Editing a Nanobody Against a Nitrite Reductase Subunit

The target was a subunit of assimilatory nitrite reductase, or possibly one domain of it, from an enzyme that reduces nitrite to ammonium.

Target sequence: MTTHTSYSFVEAGTLQDYMPRLGKIVHIGQKEIAVFRLSDDRVFALNNQSPHKKGGPLCEGMISGHYLFDPLYDWKIDLTTGLVQAPDSGQVRTYPVLVEDNKVRIGFPAET

The site took in the target's N-terminal stretch from M1 to F9, the exposed R42, a patch from T80 to L83, and the loop and strand running from Q91 to L98, with P109 nearby. The binder was a nanobody of 112 residues.

Starting sequence: EVQLVESGGGLVQAGGSLRLSCVASGIIIGDLELAWYRQPPGNERDWVATILLKNKQYADSVKGRFTVSRDNAKNTLYLQMNSLEPEDTATYYCWDNYDRIWGQGTLVTVSS

Here is the predicted structure of the unmutated complex.
């Protein structure tokens, strides 16, 4: 049997609440989400937890193009997939983001 | 298990059109966040287009020429590529952001 997973979207402010190339922490329930607005106004949402075994926040990382550089370990993370780029490896959970009518919404898997 | 299988690639002259398909199995694609990426020869995989619900986003390099869509009755993601240029030559992959899996890829070669 093929299963289908849906998203529950949570309001996360407006596009103006996010400065380009500057990360912002958004708290949704017990989750700490790092949100990044790119210069082209694409918006990405990730767990605010470095995939490095030592952990640490991601929100203060530098943005170049669609890449986020981990502020503590300088790992290069592709924001579009959440995948750490070679020569390092790892991944960060990403969440879908809808920007509609200047409103930012972040998607989370619906619980069953 | 979830699988994505791309098809529709081939050789086409500059200015031509192709439609790529990505058939999903093991999951109903419904409203999931799905995307197309491409990997030009000797280069890294680059983002092309994303569809989430009814929202569609495109890389600047393809905006106005490519259209992403999905047909839920066929459980298939499409990429309509018009006005192809030699720089569009690449292996095209579909990406399921929820399950974090790639398809196997389909090669598009655009000759001048």
């Amino acid at each position: 049997m093929t299963t289908h997973t849906s998203y529950s979207f949570v309001e996360a402010g407006t596009l103006q609440d996010y400065m380009p190339r500057l990360g912002k922490i958004v708290h949704i329930g017990q989750k700490e989400i790092a949100v990044f607005r790119l210069s082209d106004d694409r918006v990405f949402a990730l767990n605010n937890q470095s995939p490095h075994k030592k952990g640490g926040p991601l929100c203060e990382g530098m943005i170049s193009g669609h890449y986020l550089f981990d502020p503590l370990y300088d790992w290069k993370i592709d924001l579009t997939t959440g995948l750490v780029q070679a020569p390092d490896s790892g991944q960060v959970r990403t969440y879908p983001v809808l920007v509609e009518d200047n409103k930012v919404r972040i998607g989370f898997p619906a619980e069953t | 298990e979830v699988q994505l299988v791309e098809s529709g690639g081939g050789l086409v002259q500059a200015g031509g059109s192709l439609r790529l398909s990505c058939v999903a199995s093991g999951i109903i694609i419904g409203d999931l966040e799905l995307a197309w990426y491409r990997q030009p020869p000797g280069n890294e995989r680059d983002w092309v287009a994303t569809i989430l619900l009814k929202n569609k986003q495109y890389a600047d390099s393809v905006k106005g020429r490519f259209t992403v869509s999905r047909d839920n009755a066929k459980n298939t993601l499409y990429l309509q590529m018009n006005s192809l240029e030699p720089e569009d030559t690449a292996t095209y992959y579909c990406w399921d952001n929820y399950d974090r899996i790639w398809g196997q890829g389909t090669l598009v070669t655009v000759s001048s």

Both chains are numbered sequentially, so binder positions do not follow an antibody numbering scheme. All structures and binding effects described here were computed, not measured. Each step edited the best design so far, called the parent.

Step 1 made two edits in CDR1, D to E at position 31 and E to Q at position 33, and predicted binding improved. Binder D31 had only grazed target H4 and Y7, whereas the longer E31 rested on target S6. Q33 kept its predecessor's contact with target P96 while shedding a charge, which may suit that nonpolar ring. Binder G26 also gained hydrogen bonds to target T3. Neither edit could be credited alone, and both passed into the new parent.

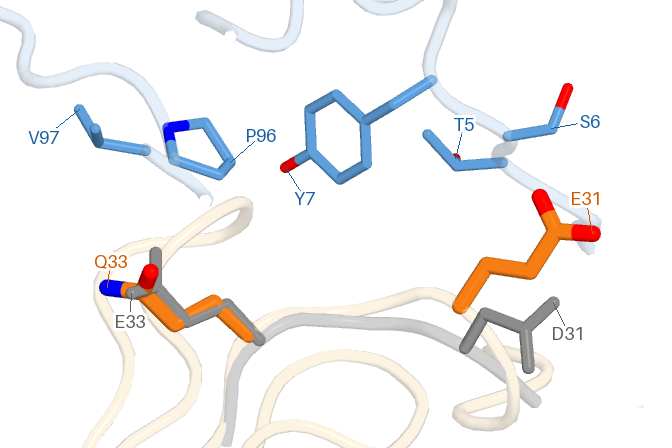
D to E at position 31 and E to Q at position 33 near target S6, Y7 and P96, with old side chains gray, new ones orange and target residues blue. Throughout, dashed lines are the polar contacts of just the one model drawn; the description keeps to bonds found in a majority of the models.

Carrying I to T at position 27 and L to S at position 53, the binder of step 2 was predicted to bind far worse than the parent. No reliable binding mode emerged. Binder I27 had merely brushed target T2 and T3, but L53, in CDR2, had lain against target F9, an aromatic ring that a small polar serine would cover poorly.

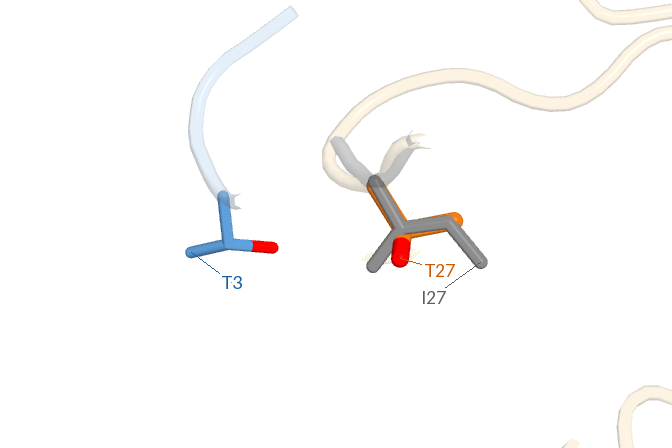
I to T at position 27 near target T3, with the variant laid onto the parent's pose.

Step 3 introduced G to L at position 26 and W to H at position 95. Predicted affinity worsened sharply, and the complex could not be placed with confidence. Binder G26 had hydrogen-bonded to target T3 through its backbone, and W95, in CDR3, had covered target T81. Leucine restricts a backbone more than glycine does, and histidine offers less surface than tryptophan, so either edit could have been responsible.

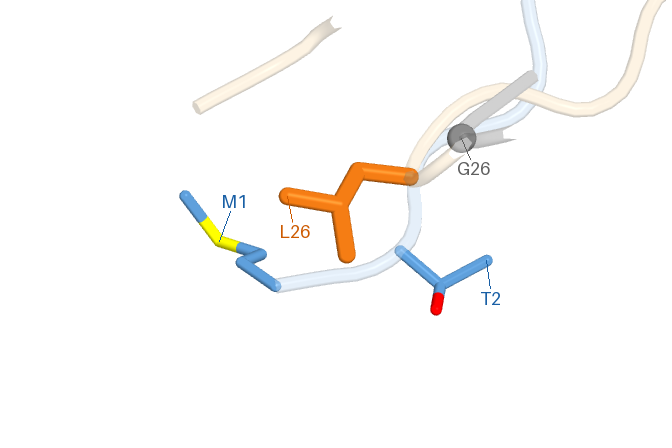
G to L at position 26 near target M1 and T2.

For I to L at position 27, in step 4, the computed verdict was strongly unfavorable. Both side chains made only glancing contact with target T3, yet hydrogen bonds from binder G26 to target T3 and from binder R100 to target V92 disappeared. Moving the side chain's branch point may have disturbed CDR1, but the local contacts did not explain so large an effect.

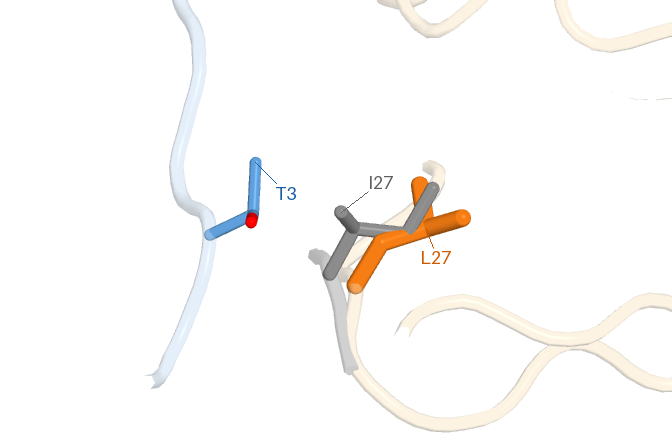
I to L at position 27 beside target T3.

With G to R at position 26, I to S at position 27 and W to Y at position 95 introduced in step 5, predicted affinity fell steeply. The model found no dependable pose. As in step 3, the edits disturbed both the binder loop beside target T3 and the large ring over target T81, so their effects could not be separated.

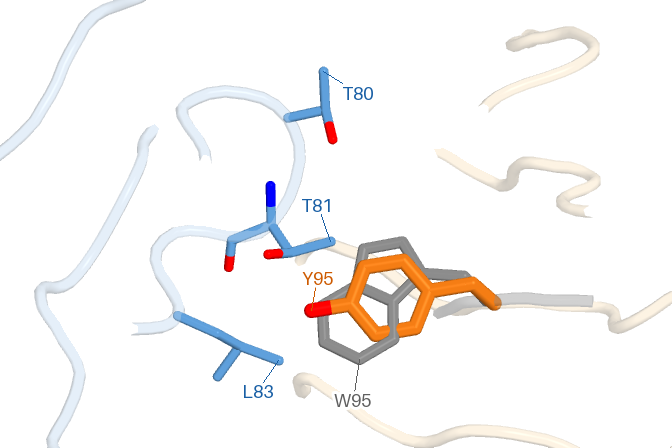
W to Y at position 95 near target T80, T81 and L83, with the variant laid onto the parent's pose.

Step 6 combined I to N at position 28, E to D at position 31 and R to E at position 100, and modelled binding worsened. The pose shifted. Binder D31 formed hydrogen bonds with target T5 and S6, and E100 made a salt bridge with target R93. However, N28 lost the hold that I28 had on target T3 and H4, E100 gave up the arginine's bonds to target Q91 and V92, and binder G26 let go of target T3. The new polar contacts apparently did not repay these losses.

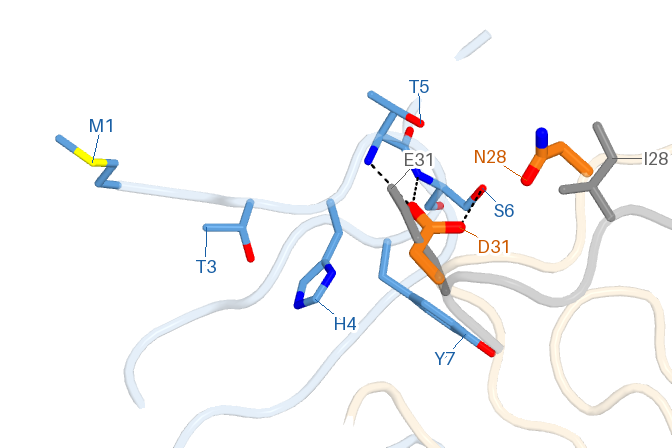
E to D at position 31 and I to N at position 28 along target T3 to Y7.

Bearing L to I at position 32 and L to S at position 52, the binder of step 7 was expected to bind much more weakly than the parent. Its placement on the target was uncertain. Binder L32 had touched target T5, while L52 had spanned target F9, P96 and L98. Serine is a poor match for that hydrophobic cluster, although the edit at position 32 may also have contributed.

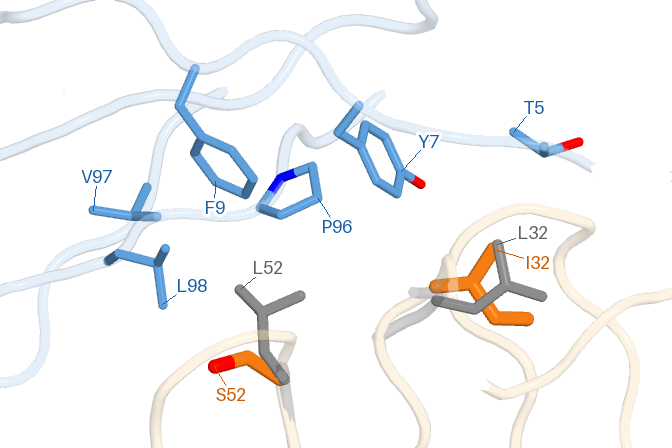
L to S at position 52 and L to I at position 32 near target T5, F9, P96 and L98, with the variant laid onto the parent's pose.

Step 8 made one edit in CDR3, R to I at position 100. Predicted affinity declined. Binder R100 had lain along target Q91 and R93 and hydrogen-bonded to target Q91 and V92, despite sharing a positive charge with R93. Isoleucine removed the repulsion and kept the packing, but could not form those bonds. The binder's framework also loosened, with W47 leaving target R42 and Y37 losing its bond to the target T80 backbone.

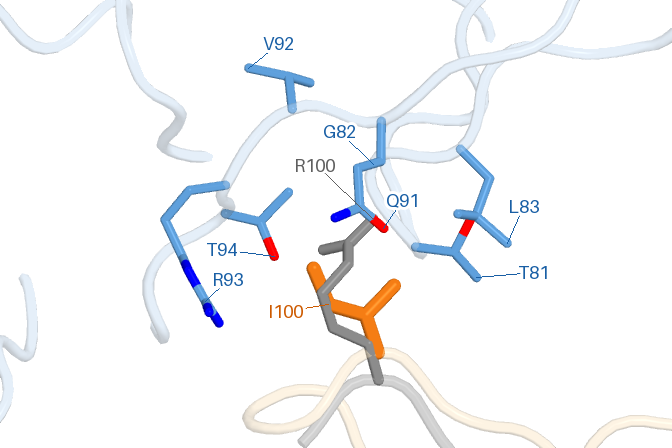
R to I at position 100 near target Q91, V92 and R93.

In step 9, Q to L at position 33 and L to G at position 53 drew a very unfavorable prediction. No convincing complex was obtained. Binder Q33 had rested on target P96 and L53 on target F9. Glycine left no side chain to cover the aromatic ring, a plausible cause that could not be untangled from the other edit.

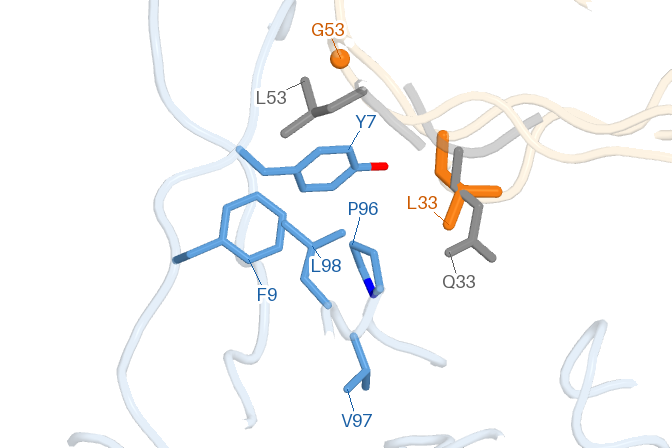
Q to L at position 33 and L to G at position 53 near target F9, P96 and L98.

When step 10 introduced Y to L at position 98, computed affinity dropped greatly. Binder Y98, in CDR3, had sat against target T5, Y7 and P109, with its backbone bonded to target R93. Leucine still reached T5 and P109 but lost both Y7 and the backbone bond. A hydrophobic side chain was evidently not enough, and the ring's reach or flat shape probably mattered.

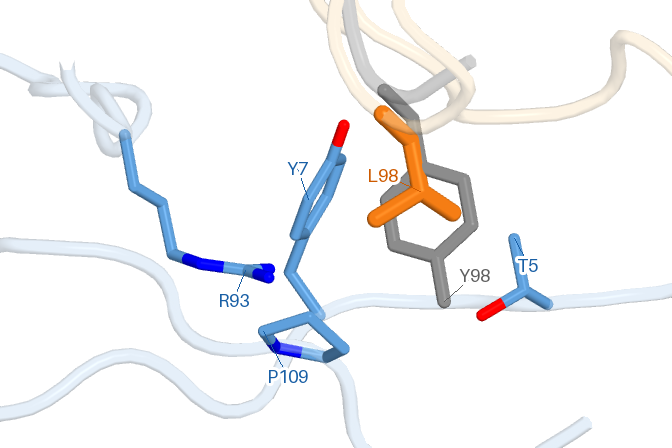
Y to L at position 98 among target T5, Y7, R93 and P109.

The edit in step 11 was R to G at position 100, and predicted binding became far worse. The binder no longer settled into a credible pose. Glycine removed the whole side chain that had engaged target Q91 to R93, and may also have made CDR3 more flexible.

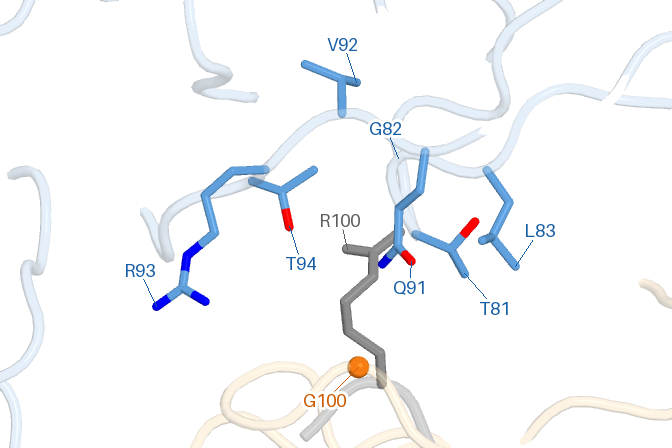
R to G at position 100 near target Q91, V92 and R93.

Carrying L to D at position 53, the binder of step 12 was predicted to bind far less well than the parent, again without a trustworthy pose. This edit isolated a position previously changed only in pairs. A charged carboxylate is costly to bury against target F9, and the results with serine, glycine and aspartate together suggested a need for nonpolar bulk here.

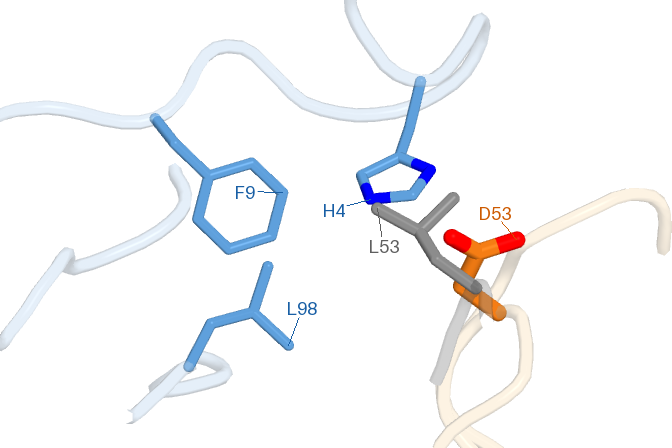
L to D at position 53 near target H4, F9 and L98.

Step 13 tested Y to F at position 98. Predicted affinity was about the same. Binder F98 preserved the packing on target T5, Y7 and P109 and the backbone bond to target R93. Set beside step 10, this implied that the ring mattered and the hydroxyl added little. The parent kept its tyrosine.

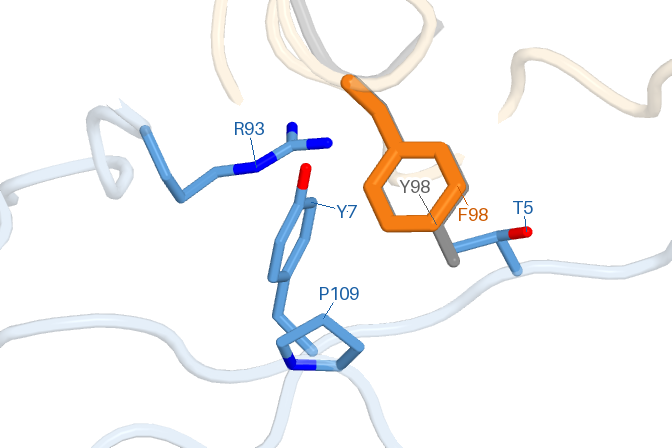
Y to F at position 98 among target T5, Y7, R93 and P109.

For R to F at position 100, in step 14, the computed verdict was favorable. Binder F100 gave up the arginine's hydrogen bonds but escaped the repulsion from target R93, and it extended the packing from target Q91 and R93 to G82 and L83. Binder N97 gained a backbone bond to target R93, and binder W102 met target L83. Isoleucine had brought those last two gains as well, so the ring's broader coverage was the likelier advantage. This design became the parent.

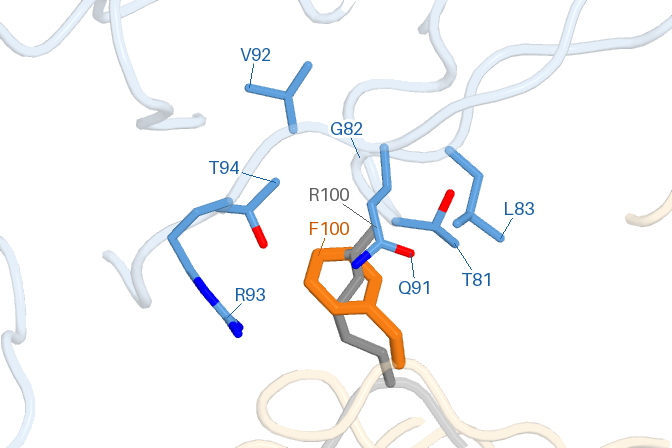
R to F at position 100 near target G82, L83, Q91 and R93.

With I to R at position 27, E to D at position 31 and L to V at position 52 introduced in step 15, predicted affinity rose. Binder R27 hydrogen-bonded to the backbone of target H4, and D31 paired backbone to backbone with target T5 while still touching target S6. The smaller V52 left target F9 and L98, kept P96 and reached Y7. Binder L32 and Q33 also engaged target Y7, while binder I28 released target T3 and H4. CDR1 seemed to have shifted its grip along the target's N-terminal stretch. No single edit was isolated, and all three were carried forward.

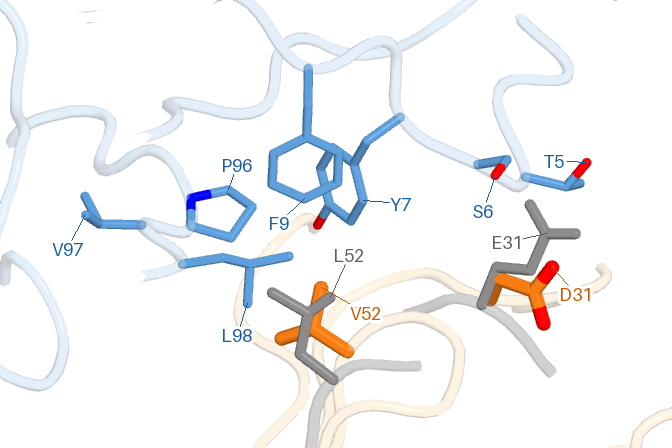
L to V at position 52 and E to D at position 31 near target T5, S6, Y7 and P96.

Step 16 changed F to E at position 100, and modelled binding worsened greatly. Binder E100 made a salt bridge with target R93 and a hydrogen bond to target Q91, but lost the ring's contact with target G82, L83 and V92. An exposed salt bridge competes with water, and this one apparently could not replace the buried surface.

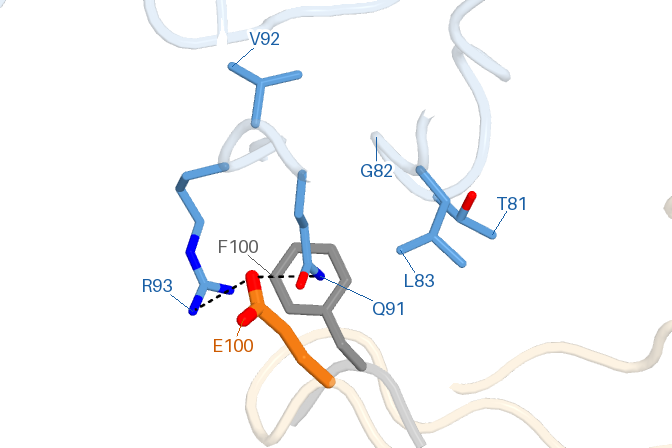
F to E at position 100 near target G82, L83, Q91 and R93.

Bearing G to W at position 26 and Q to D at position 33, the binder of step 17 was expected to bind far worse than the parent. No well-defined complex was predicted. Binder G26 had only skimmed target M1, and Q33 had bonded through its backbone to target Y7. Tryptophan may have strained the loop, or aspartate may have brought an unwelcome charge near target Y7 and P96.

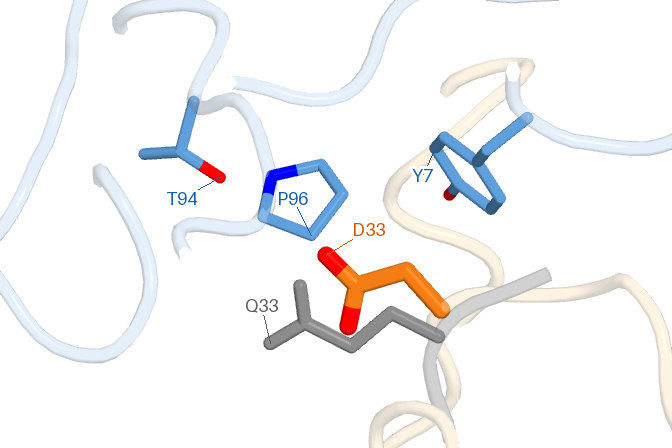
Q to D at position 33 near target Y7, T94 and P96.

Step 18 paired G to L at position 26 with I to V at position 29. Predicted affinity was much lower. Neither position had much target contact before or after, yet binder L32 lost target S6, and binder Q33 and V52 both lost target Y7. The damage therefore seemed indirect, perhaps arising from a reshaped CDR1.

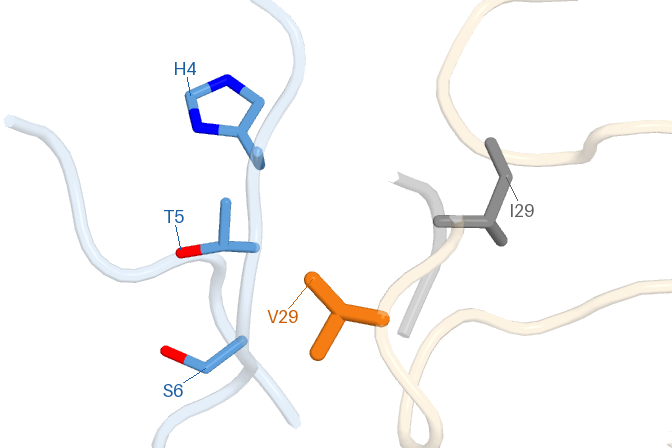
I to V at position 29 near target H4, T5 and S6, with the parent laid onto the new pose.

In step 19, V to L at position 52, Y to F at position 98 and F to R at position 100 received a strongly unfavorable prediction. Binder L52 regained target L98, and F98 stayed against target P109. Binder R100, however, abandoned target G82, L83 and V92 and again placed a positive charge beside target R93, while binder N97 lost its backbone bond to that residue. Steps 13 and 14 made position 100 a likelier cause than position 98, though position 52 could have shared the blame.

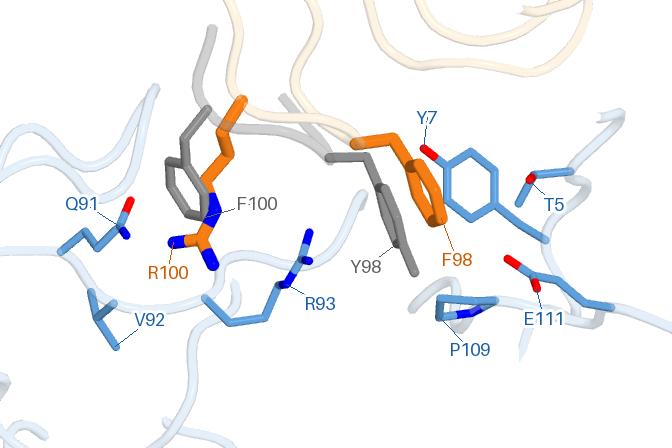
F to R at position 100 and Y to F at position 98 near target Q91, R93 and P109.

The best design overall was that of step 15, which was predicted to bind far better than the starting nanobody, with a confidently modelled interface. It carried I to R at position 27, E to Q at position 33, L to V at position 52 and R to F at position 100, with position 31 back at its original D.

Final sequence: EVQLVESGGGLVQAGGSLRLSCVASGRIIGDLQLAWYRQPPGNERDWVATIVLKNKQYADSVKGRFTVSRDNAKNTLYLQMNSLEPEDTATYYCWDNYDFIWGQGTLVTVSS

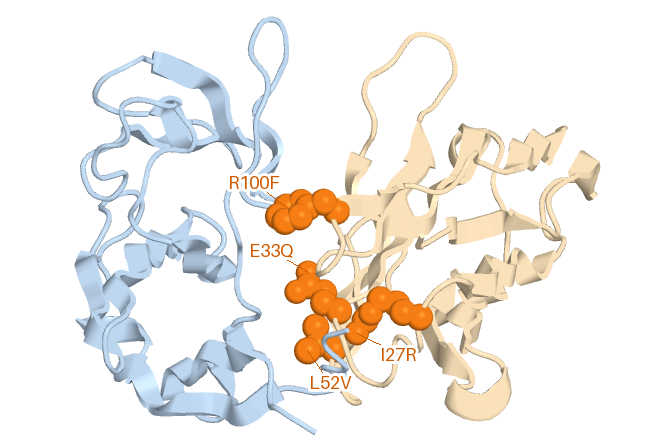
The whole final complex, with the target pale blue, the binder pale orange and side chains that differ from the start shown as orange spheres.

Against this target, the predictions favored aromatic rings at two binder positions in CDR3: F at position 100, covering target G82, L83 and Q91 to R93, and Y or F at position 98, against target P109. They also favored nonpolar side chains in CDR2, with L53 on target F9 and V52 on target Y7 and P96. In CDR1, the preferred arrangement had binder R27, D31, L32 and Q33 following target H4 to Y7, largely through hydrogen bonds involving the backbone, although these residues were not tested singly. Binder Y37, W95 and W102 covered the target patch from T80 to L83, and binder N97 bonded to target R93 and T94.

The predictions disfavored small or charged residues at binder position 53, leucine in place of the ring at position 98, and trading the ring at position 100 for a salt bridge. Every variant that replaced binder G26 or W95 also fared badly, though always alongside other edits. Even conservative edits in CDR1 called for caution, since a residue that hardly met the target could still be costly to change.